Biochemist: The target is a bacterial mRNA interferase: MSIDPKRGEIWRIDLEPARGAEMKKTRPAVVISRDSIRHLPLRLVVPLTEMQPHFTAQSWKVLITPDANNGLTKLSAADASQVRGVDLSRFTSRIGKLPPATLDDIAAAIALIVDYKPNSILPSAQAR

The starting minibinder is: SLKKEFEELYREERLRVARANLLKAYKAYKEGKKKGGKIYKEYKKIFKAYLKSTRKRLKELNQ

Here is the predicted structure of the unmutated complex.
């Protein structure tokens, strides 16, 4: 059976083998890579973990509330520090989808954790 | 002033994820309140934790 995970979908993904602080087991993850790379046998994913109160201080973790569309059963956090490329063979089952606004939040968390420093702050007084 | 405009834009960018999380936690708390029970207690606890951590982050950015 061929699969074609798309951006925004949540899939259960086999993360083994894993080492140290790498997220383990088969668990939900969201596809965050652009659909334009679908010809490659890999996707970028962000694993989900059960929400804990101390995660609220970790700005690279994005809160995901369970709902009918995402297939989750408990408060979860998308952990941008665990973003990784995975082969299609690691995907086991699709459980739901996230809305575009939440995908934007996860992308922002990835930008934060990789220390992306955009030139979005313009030297506006000199120009305007 | 230019400094004030820069600080506002910089603060907004650095707080983007925190604000998004706080909004999600607040919406979850309101929905959990309708359901009651264990769900309400859990969602309220998480919302309070986000309030505390977000206030702390805002203080740090204003220093």
């Amino acid at each position: 059976m061929s699969i074609d995970p798309k951006r925004g979908e949540i899939w259960r993904i086999d993360l083994e083998p894993a080492r140290g602080a790498e997220m383990k087991k088969t668990r939900p993850a969201v596809v965050i890579s652009r659909d334009s790379i679908r010809h490659l046998p890999l996707r970028l994913v962000v694993p989900l973990t059960e929400m804990q109160p101390h995660f609220t201080a970790q700005s690279w973790k994005v809160l995901i509330t369970p709902d009918a569309n995402n297939g989750l059963t408990k408060l979860s956090a998308a952990d941008a520090s665990q973003v990784r490329g995975v082969d299609l063979s690691r995907f086991t089952s699709r459980i739901g989808k996230l809305p575009p606004a939440t995908l934007d939040d996860i992308a922002a968390a990835i930008a934060l954790i990789v220390d992306y420093k955009p030139n979005s702050i313009l030297p506006s007084a000199q120009a305007r | 002033s230019l400094k004030k405009e820069f600080e506002e834009l910089y603060r907004e960018e650095r707080l983007r994820v925190a604000r998004a999380n706080l909004l999600k936690a607040y919406k979850a708390y309101k929905e959990g309140k309708k359901k009651g029970g264990k769900i309400y207690k859990e969602y309220k606890k998480i919302f309070k934790a986000y309030l505390k951590s977000t206030r702390k982050r805002l203080k740090e950015l204003n220093q």

Structural biologist: Every structure and outcome here is a computational prediction, unconfirmed by experiment.

Biochemist: Is binding lost with Y50I?

Structural biologist: Yes, predicted binding declines. Y50, on the binder's third helix, rests against target M51, T56 and L63, while isoleucine keeps only T56. A shorter, branched side chain probably cannot span that patch, and new contacts from the second helix don't compensate.

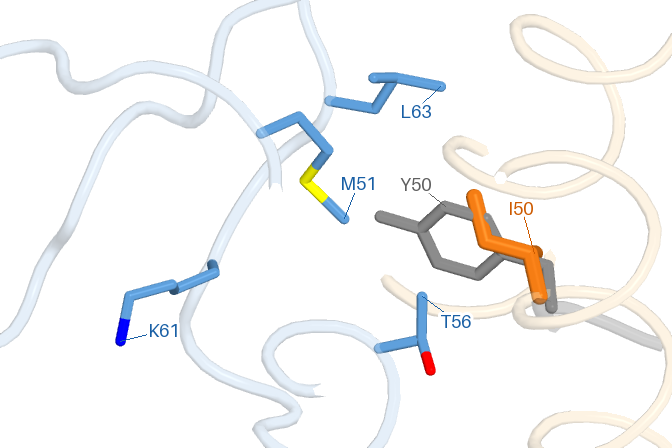
Y50I, with the old side chain in gray, the new one in orange, and target M51, T56, K61 and L63 in blue. Only one of the repeated predictions is pictured each time, with dashes for its possible hydrogen bonds; the text follows the consensus of the predictions, so the two can differ.

Biochemist: Is the I46G mutant a stronger binder than the current lead, or a weaker one?

Structural biologist: A far weaker one, by prediction. Binder I46, a turn away from Y50, nestles against target M51, P53 and L75. With glycine, the binder cannot be placed reliably. Glycine removes that hydrophobic side chain and may also loosen the helix.

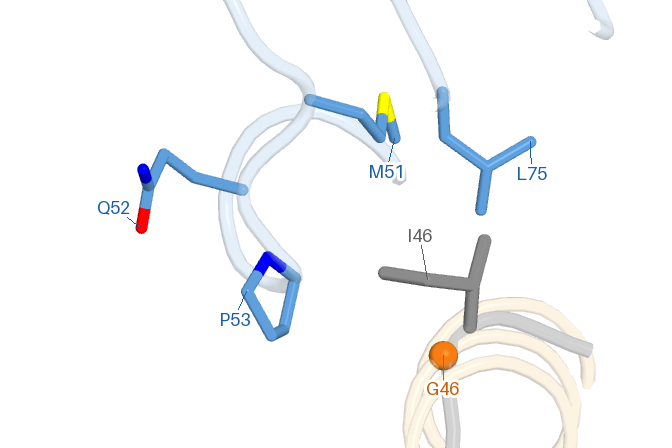
I46G laid onto the earlier design's pose, beside target M51, P53 and L75.

Biochemist: Does Y43A help or hurt?

Structural biologist: It hurts in the model. Y43, also on the third helix, leans on target L75, which alanine hardly reaches. Binder R16 also loses its salt bridge to target D105, and V17 and K24 on the binder shed contacts, so the ring may help seat the whole interface.

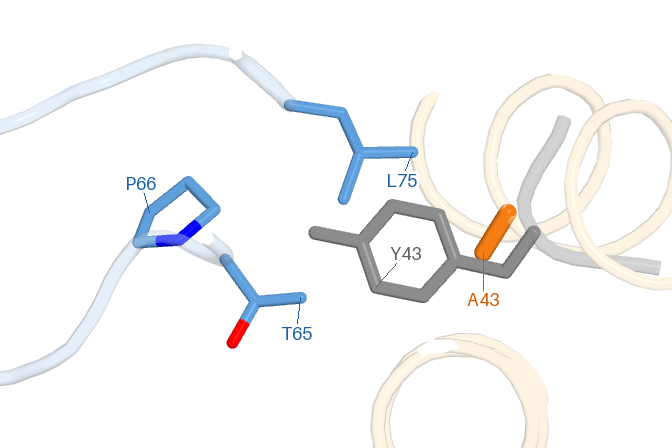
Y43A with target T65, P66 and L75.

Biochemist: How would you describe the impact of F6L with I46F?

Structural biologist: Negligible, most likely. On the first helix, L6 meets target I121, where F6 had no steady partner. F46 retains target M51, P53 and L75 and adds Q52, while binder K24 and K45 lose some packing. A ring seems tolerated at 46, though the mutations could offset each other. Neither is kept.

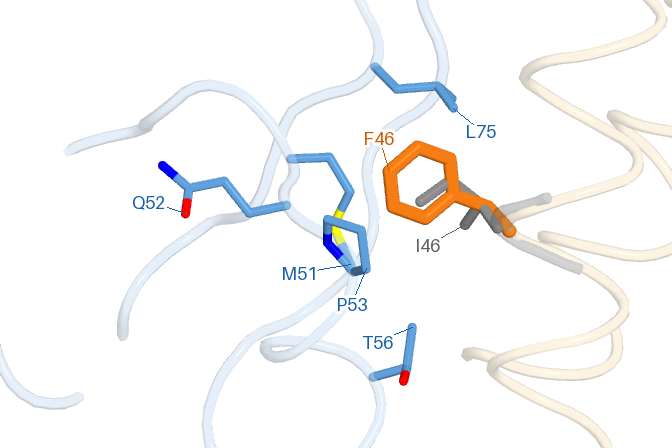
I46F with target M51, Q52, P53 and L75.

Biochemist: Compared with the current lead, does A49E improve binding?

Structural biologist: No, computed binding is on a par, so alanine stays. Both side chains sit on the third helix against target P53 and T56. Glutamate gives up a backbone hydrogen bond to that threonine and finds no new partner.

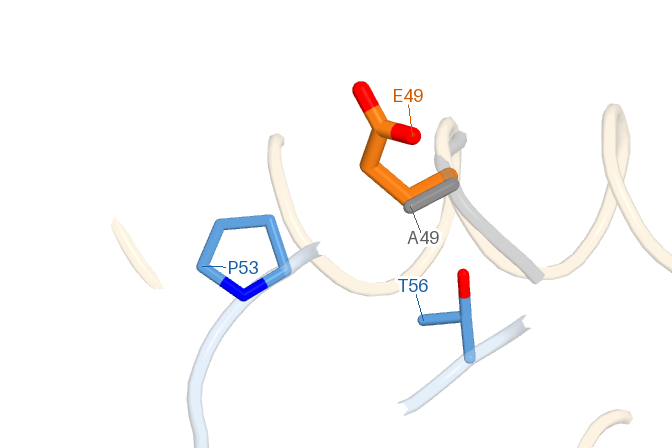
A49E with target P53 and T56.

Biochemist: Is binding lost with K24T?

Structural biologist: No, a gain is predicted, and this mutant becomes the current lead. K24, on the second helix, touches target L63 and T102 and forms a salt bridge with D105. Threonine keeps only L63, while binder A20 now settles against target D105. The smaller residue may let the helix sit closer, outweighing a salt bridge made by a flexible lysine.

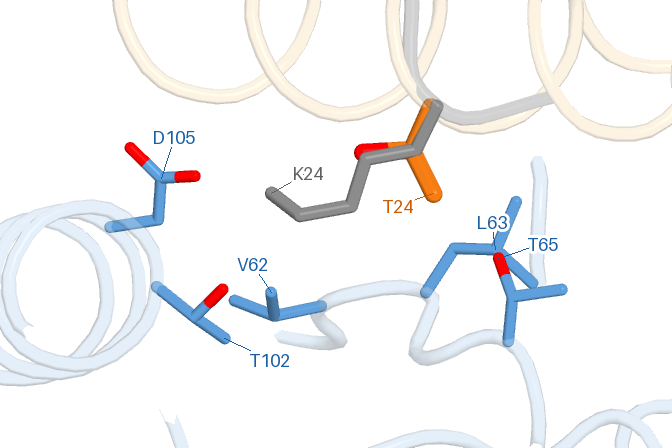
K24T with target L63, T102 and D105.

Biochemist: Do V17L and S53N together make a stronger binder or a weaker one?

Structural biologist: A weaker one, as modelled. On the second helix, L17 extends valine's contacts with target A108 and A109 to S59, D105 and L112. On the third, N53 still hydrogen bonds to target T56 and touches A57, but loses serine's bond to the T56 backbone. Binder A20 and E42 also lose packing. Those losses may outweigh the gains, but neither mutation can be blamed alone.

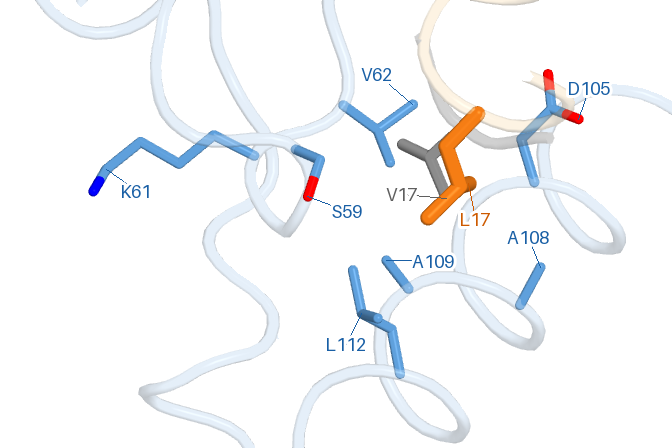
V17L with target S59, D105, A108, A109 and L112.

Biochemist: Does I46L with R57E help or hurt?

Structural biologist: It's predicted to hurt. L46 keeps target M51 and L75 but trades P53 for L63. In the current lead, R57 on the third helix hydrogen bonds to the backbone of target T56 and A57, whereas glutamate only grazes S59. Either change could be responsible.

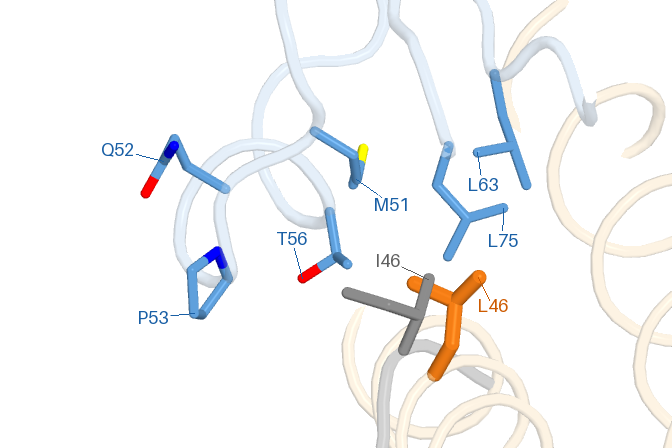
I46L with target M51, P53, L63 and L75.

Biochemist: What is the impact of R57Q?

Structural biologist: Negative, most likely. Glutamine exchanges arginine's bonds to the backbone of target T56 and A57 for a hydrogen bond to S59. Arginine's reach and multiple donors probably suit those backbone carbonyls better.

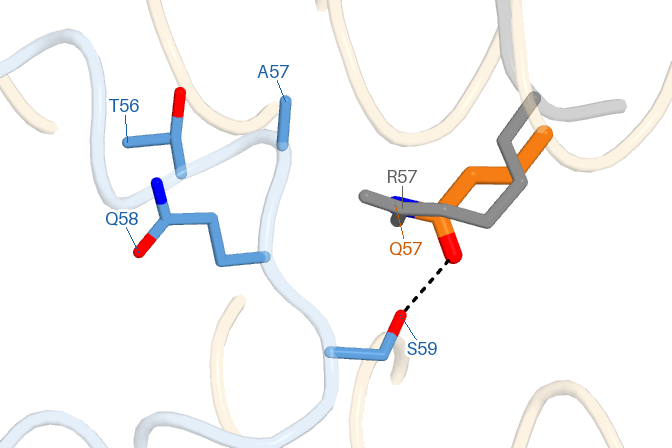
R57Q with target T56, A57 and S59.

Biochemist: Does the Y50D mutant bind better than the current lead?

Structural biologist: No, predicted binding falls sharply, and no dependable bound arrangement emerges. Tyrosine covers target M51, T56 and L63, and a short, charged aspartate would presumably be costly to bury on this largely hydrophobic patch.

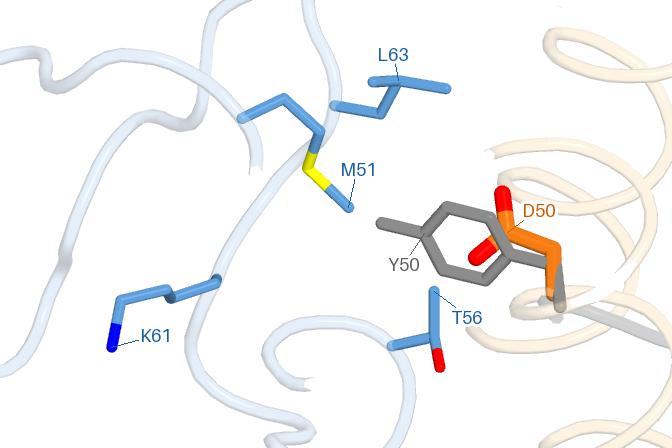
Y50D laid onto the earlier design's pose, beside target M51, T56 and L63.

Biochemist: Is binding lost with V17I and K45V?

Structural biologist: Yes, it declines in the model. I17 touches target A108 and A109 just as valine does. On the third helix, V45 presses on target P53, which lysine only skims, and binder A49 joins it there. However, binder A20 and E42 part from target D105 and L75, respectively. That suggests an unfavorable shift, though it can't be traced to one mutation.

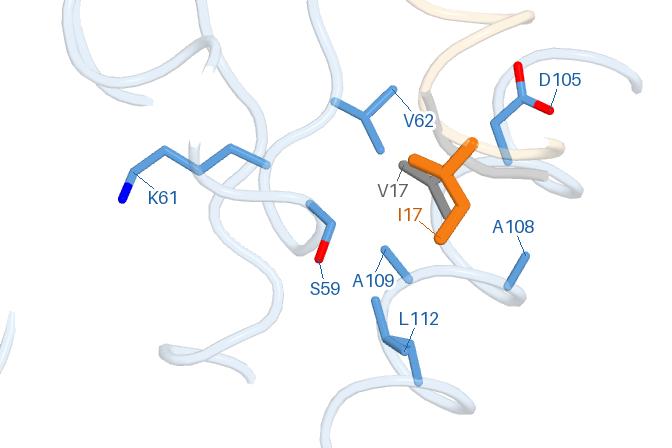
V17I with target D105, A108 and A109.

Biochemist: Which describes the mutant with N21L and Y50S, stronger or weaker?

Structural biologist: Much weaker, by prediction, with no trustworthy placement on the target. N21, on the second helix, hydrogen bonds to the backbone of target K61 and L63, which leucine's side chain cannot do. Serine meanwhile removes the ring covering target M51, T56 and L63. Both losses plausibly matter, but their shares are unknown.

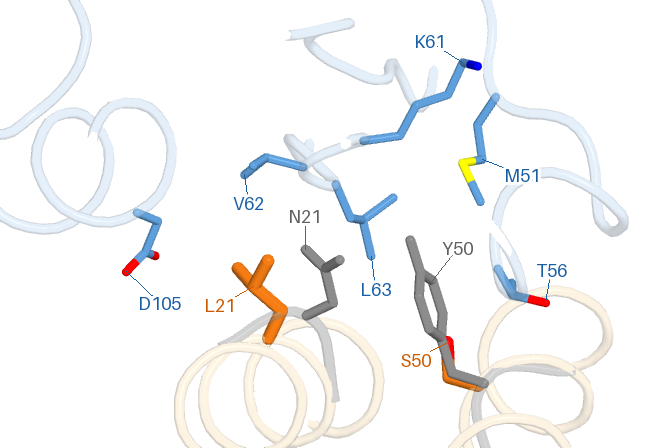
N21L and Y50S laid onto the earlier design's pose, beside target M51, T56, K61 and L63.

Biochemist: Does A49D with R57W help or hurt?

Structural biologist: It hurts computed binding. D49 stays against target T56, as alanine does. W57 lies on target S59 without arginine's backbone bonds, and binder I46 slips off target P53. This fits a preference for arginine at 57, although aspartate, a poor helix former, may contribute.

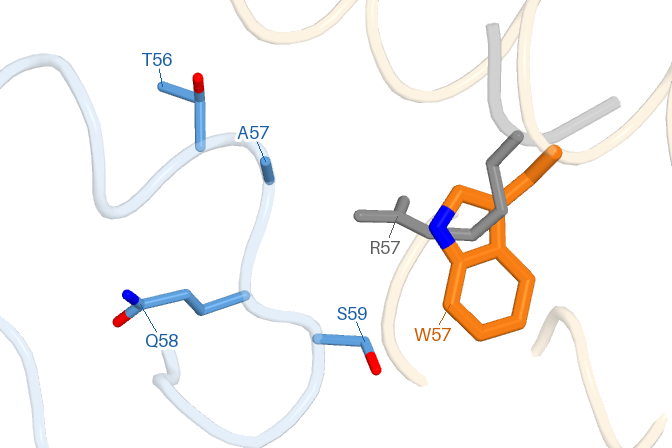
R57W with target T56, A57 and S59.

Biochemist: How would you describe the impact of V17F with Y50F?

Structural biologist: Positive, most likely, and both join K24T in the current lead. F50 keeps tyrosine's contacts with target M51, T56 and L63. F17 leaves target A108 and A109 and merely brushes S59. Binder A49 gains target P53, but binder R16 loses its salt bridge and packing, S53 loses its bond to the target backbone, and E42 nears the like-charged target E50. These contacts don't explain the gain.

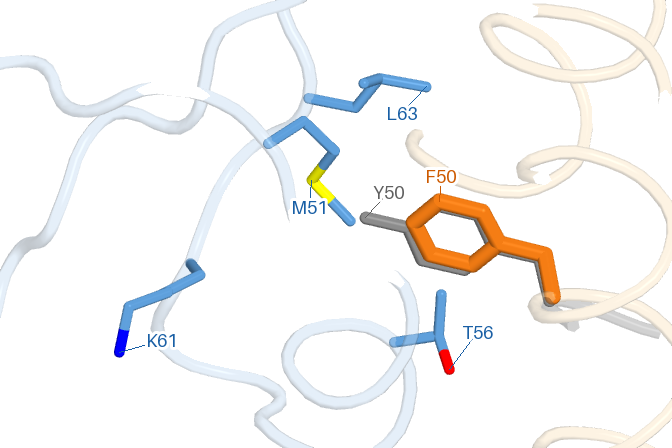
Y50F with target M51, T56 and L63.

Biochemist: Against the current lead, does A49Q improve binding?

Structural biologist: No, modelled binding declines. A49 touches target P53 and makes a backbone hydrogen bond to T56. Glutamine touches both but loses the bond, and binder I46 leaves target M51, although binder F17 and S53 gain contacts. Since glutamate was tolerated in an earlier design, size alone is unlikely to be the reason.

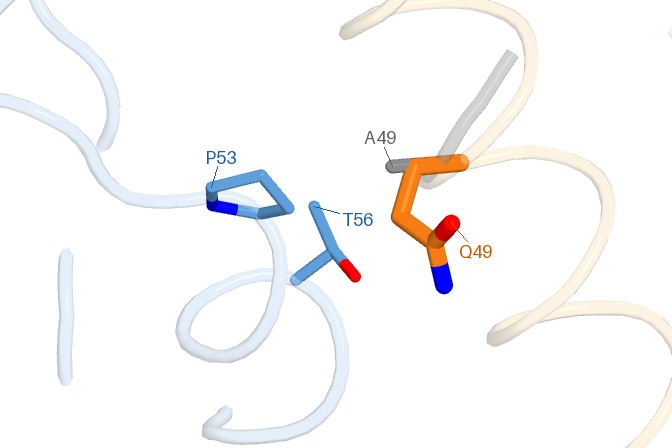
A49Q with target P53 and T56.

Biochemist: Is binding lost with F17V?

Structural biologist: Yes, predicted binding drops steeply. Valine swaps a glancing touch on target S59 for A108 and A109, and binder R16 regains its salt bridge, but binder A49 and S53 lose hydrogen bonds to target T56. Because F50 remains, this reversal points to F17 as the source of the earlier gain. Its own contacts don't show why, though it may influence how the third helix sits.

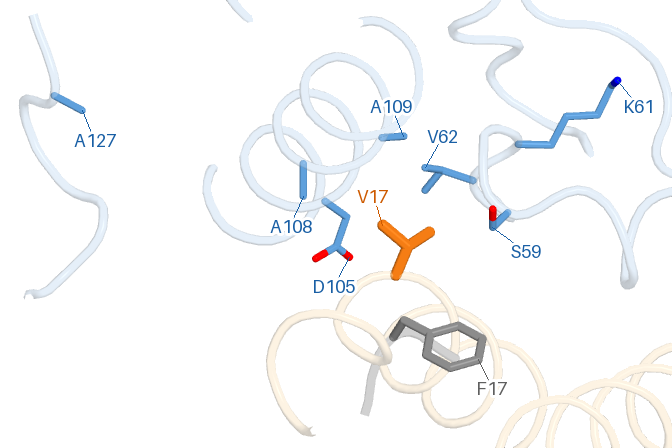
F17V with target S59, D105, A108 and A109.

Biochemist: Which design is best overall?

Structural biologist: The one carrying V17F, K24T and Y50F. It is predicted to bind far better than the start, with a confidently modelled interface.

Its sequence is: SLKKEFEELYREERLRFARANLLTAYKAYKEGKKKGGKIYKEYKKIFKAFLKSTRKRLKELNQ

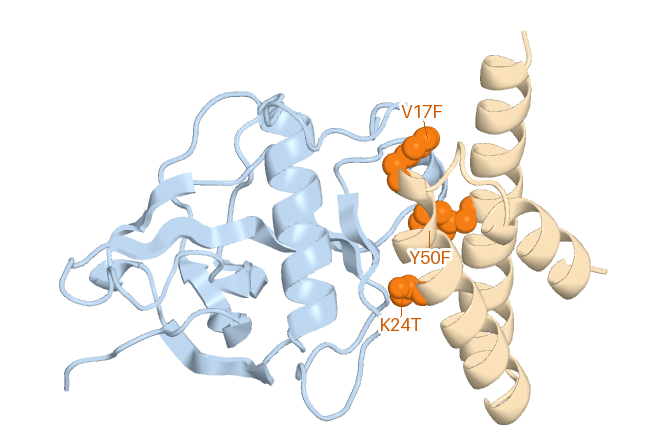
The final complex, with the target in pale blue, the binder in pale orange, and side chains that differ from the start as orange spheres.

Biochemist: What does this target want from a binder?

Structural biologist: The predictions favor a hydrophobic stripe along the binder's third helix: Y43 against target T65 and L75, a bulky residue such as I46 against target M51, P53 and L75, and an aromatic ring at 50 across target M51, T56 and L63. Shrinking these side chains is costly, especially to glycine at 46 or aspartate at 50.

Around that stripe, they favor keeping the binder's hydrogen bonds: N21 to the backbone of target K61 and L63, and A49 and S53 to target T56, though N21 and S53 are only changed alongside other residues. Arginine is preferred at 57, even though it isn't among the final design's steady contacts.

On the second helix, they favor threonine over lysine at 24 and phenylalanine over valine at 17, at least alongside F50. Avoid choosing residues simply to add contacts or preserve salt bridges, since both predicted improvements give up a salt bridge to target D105.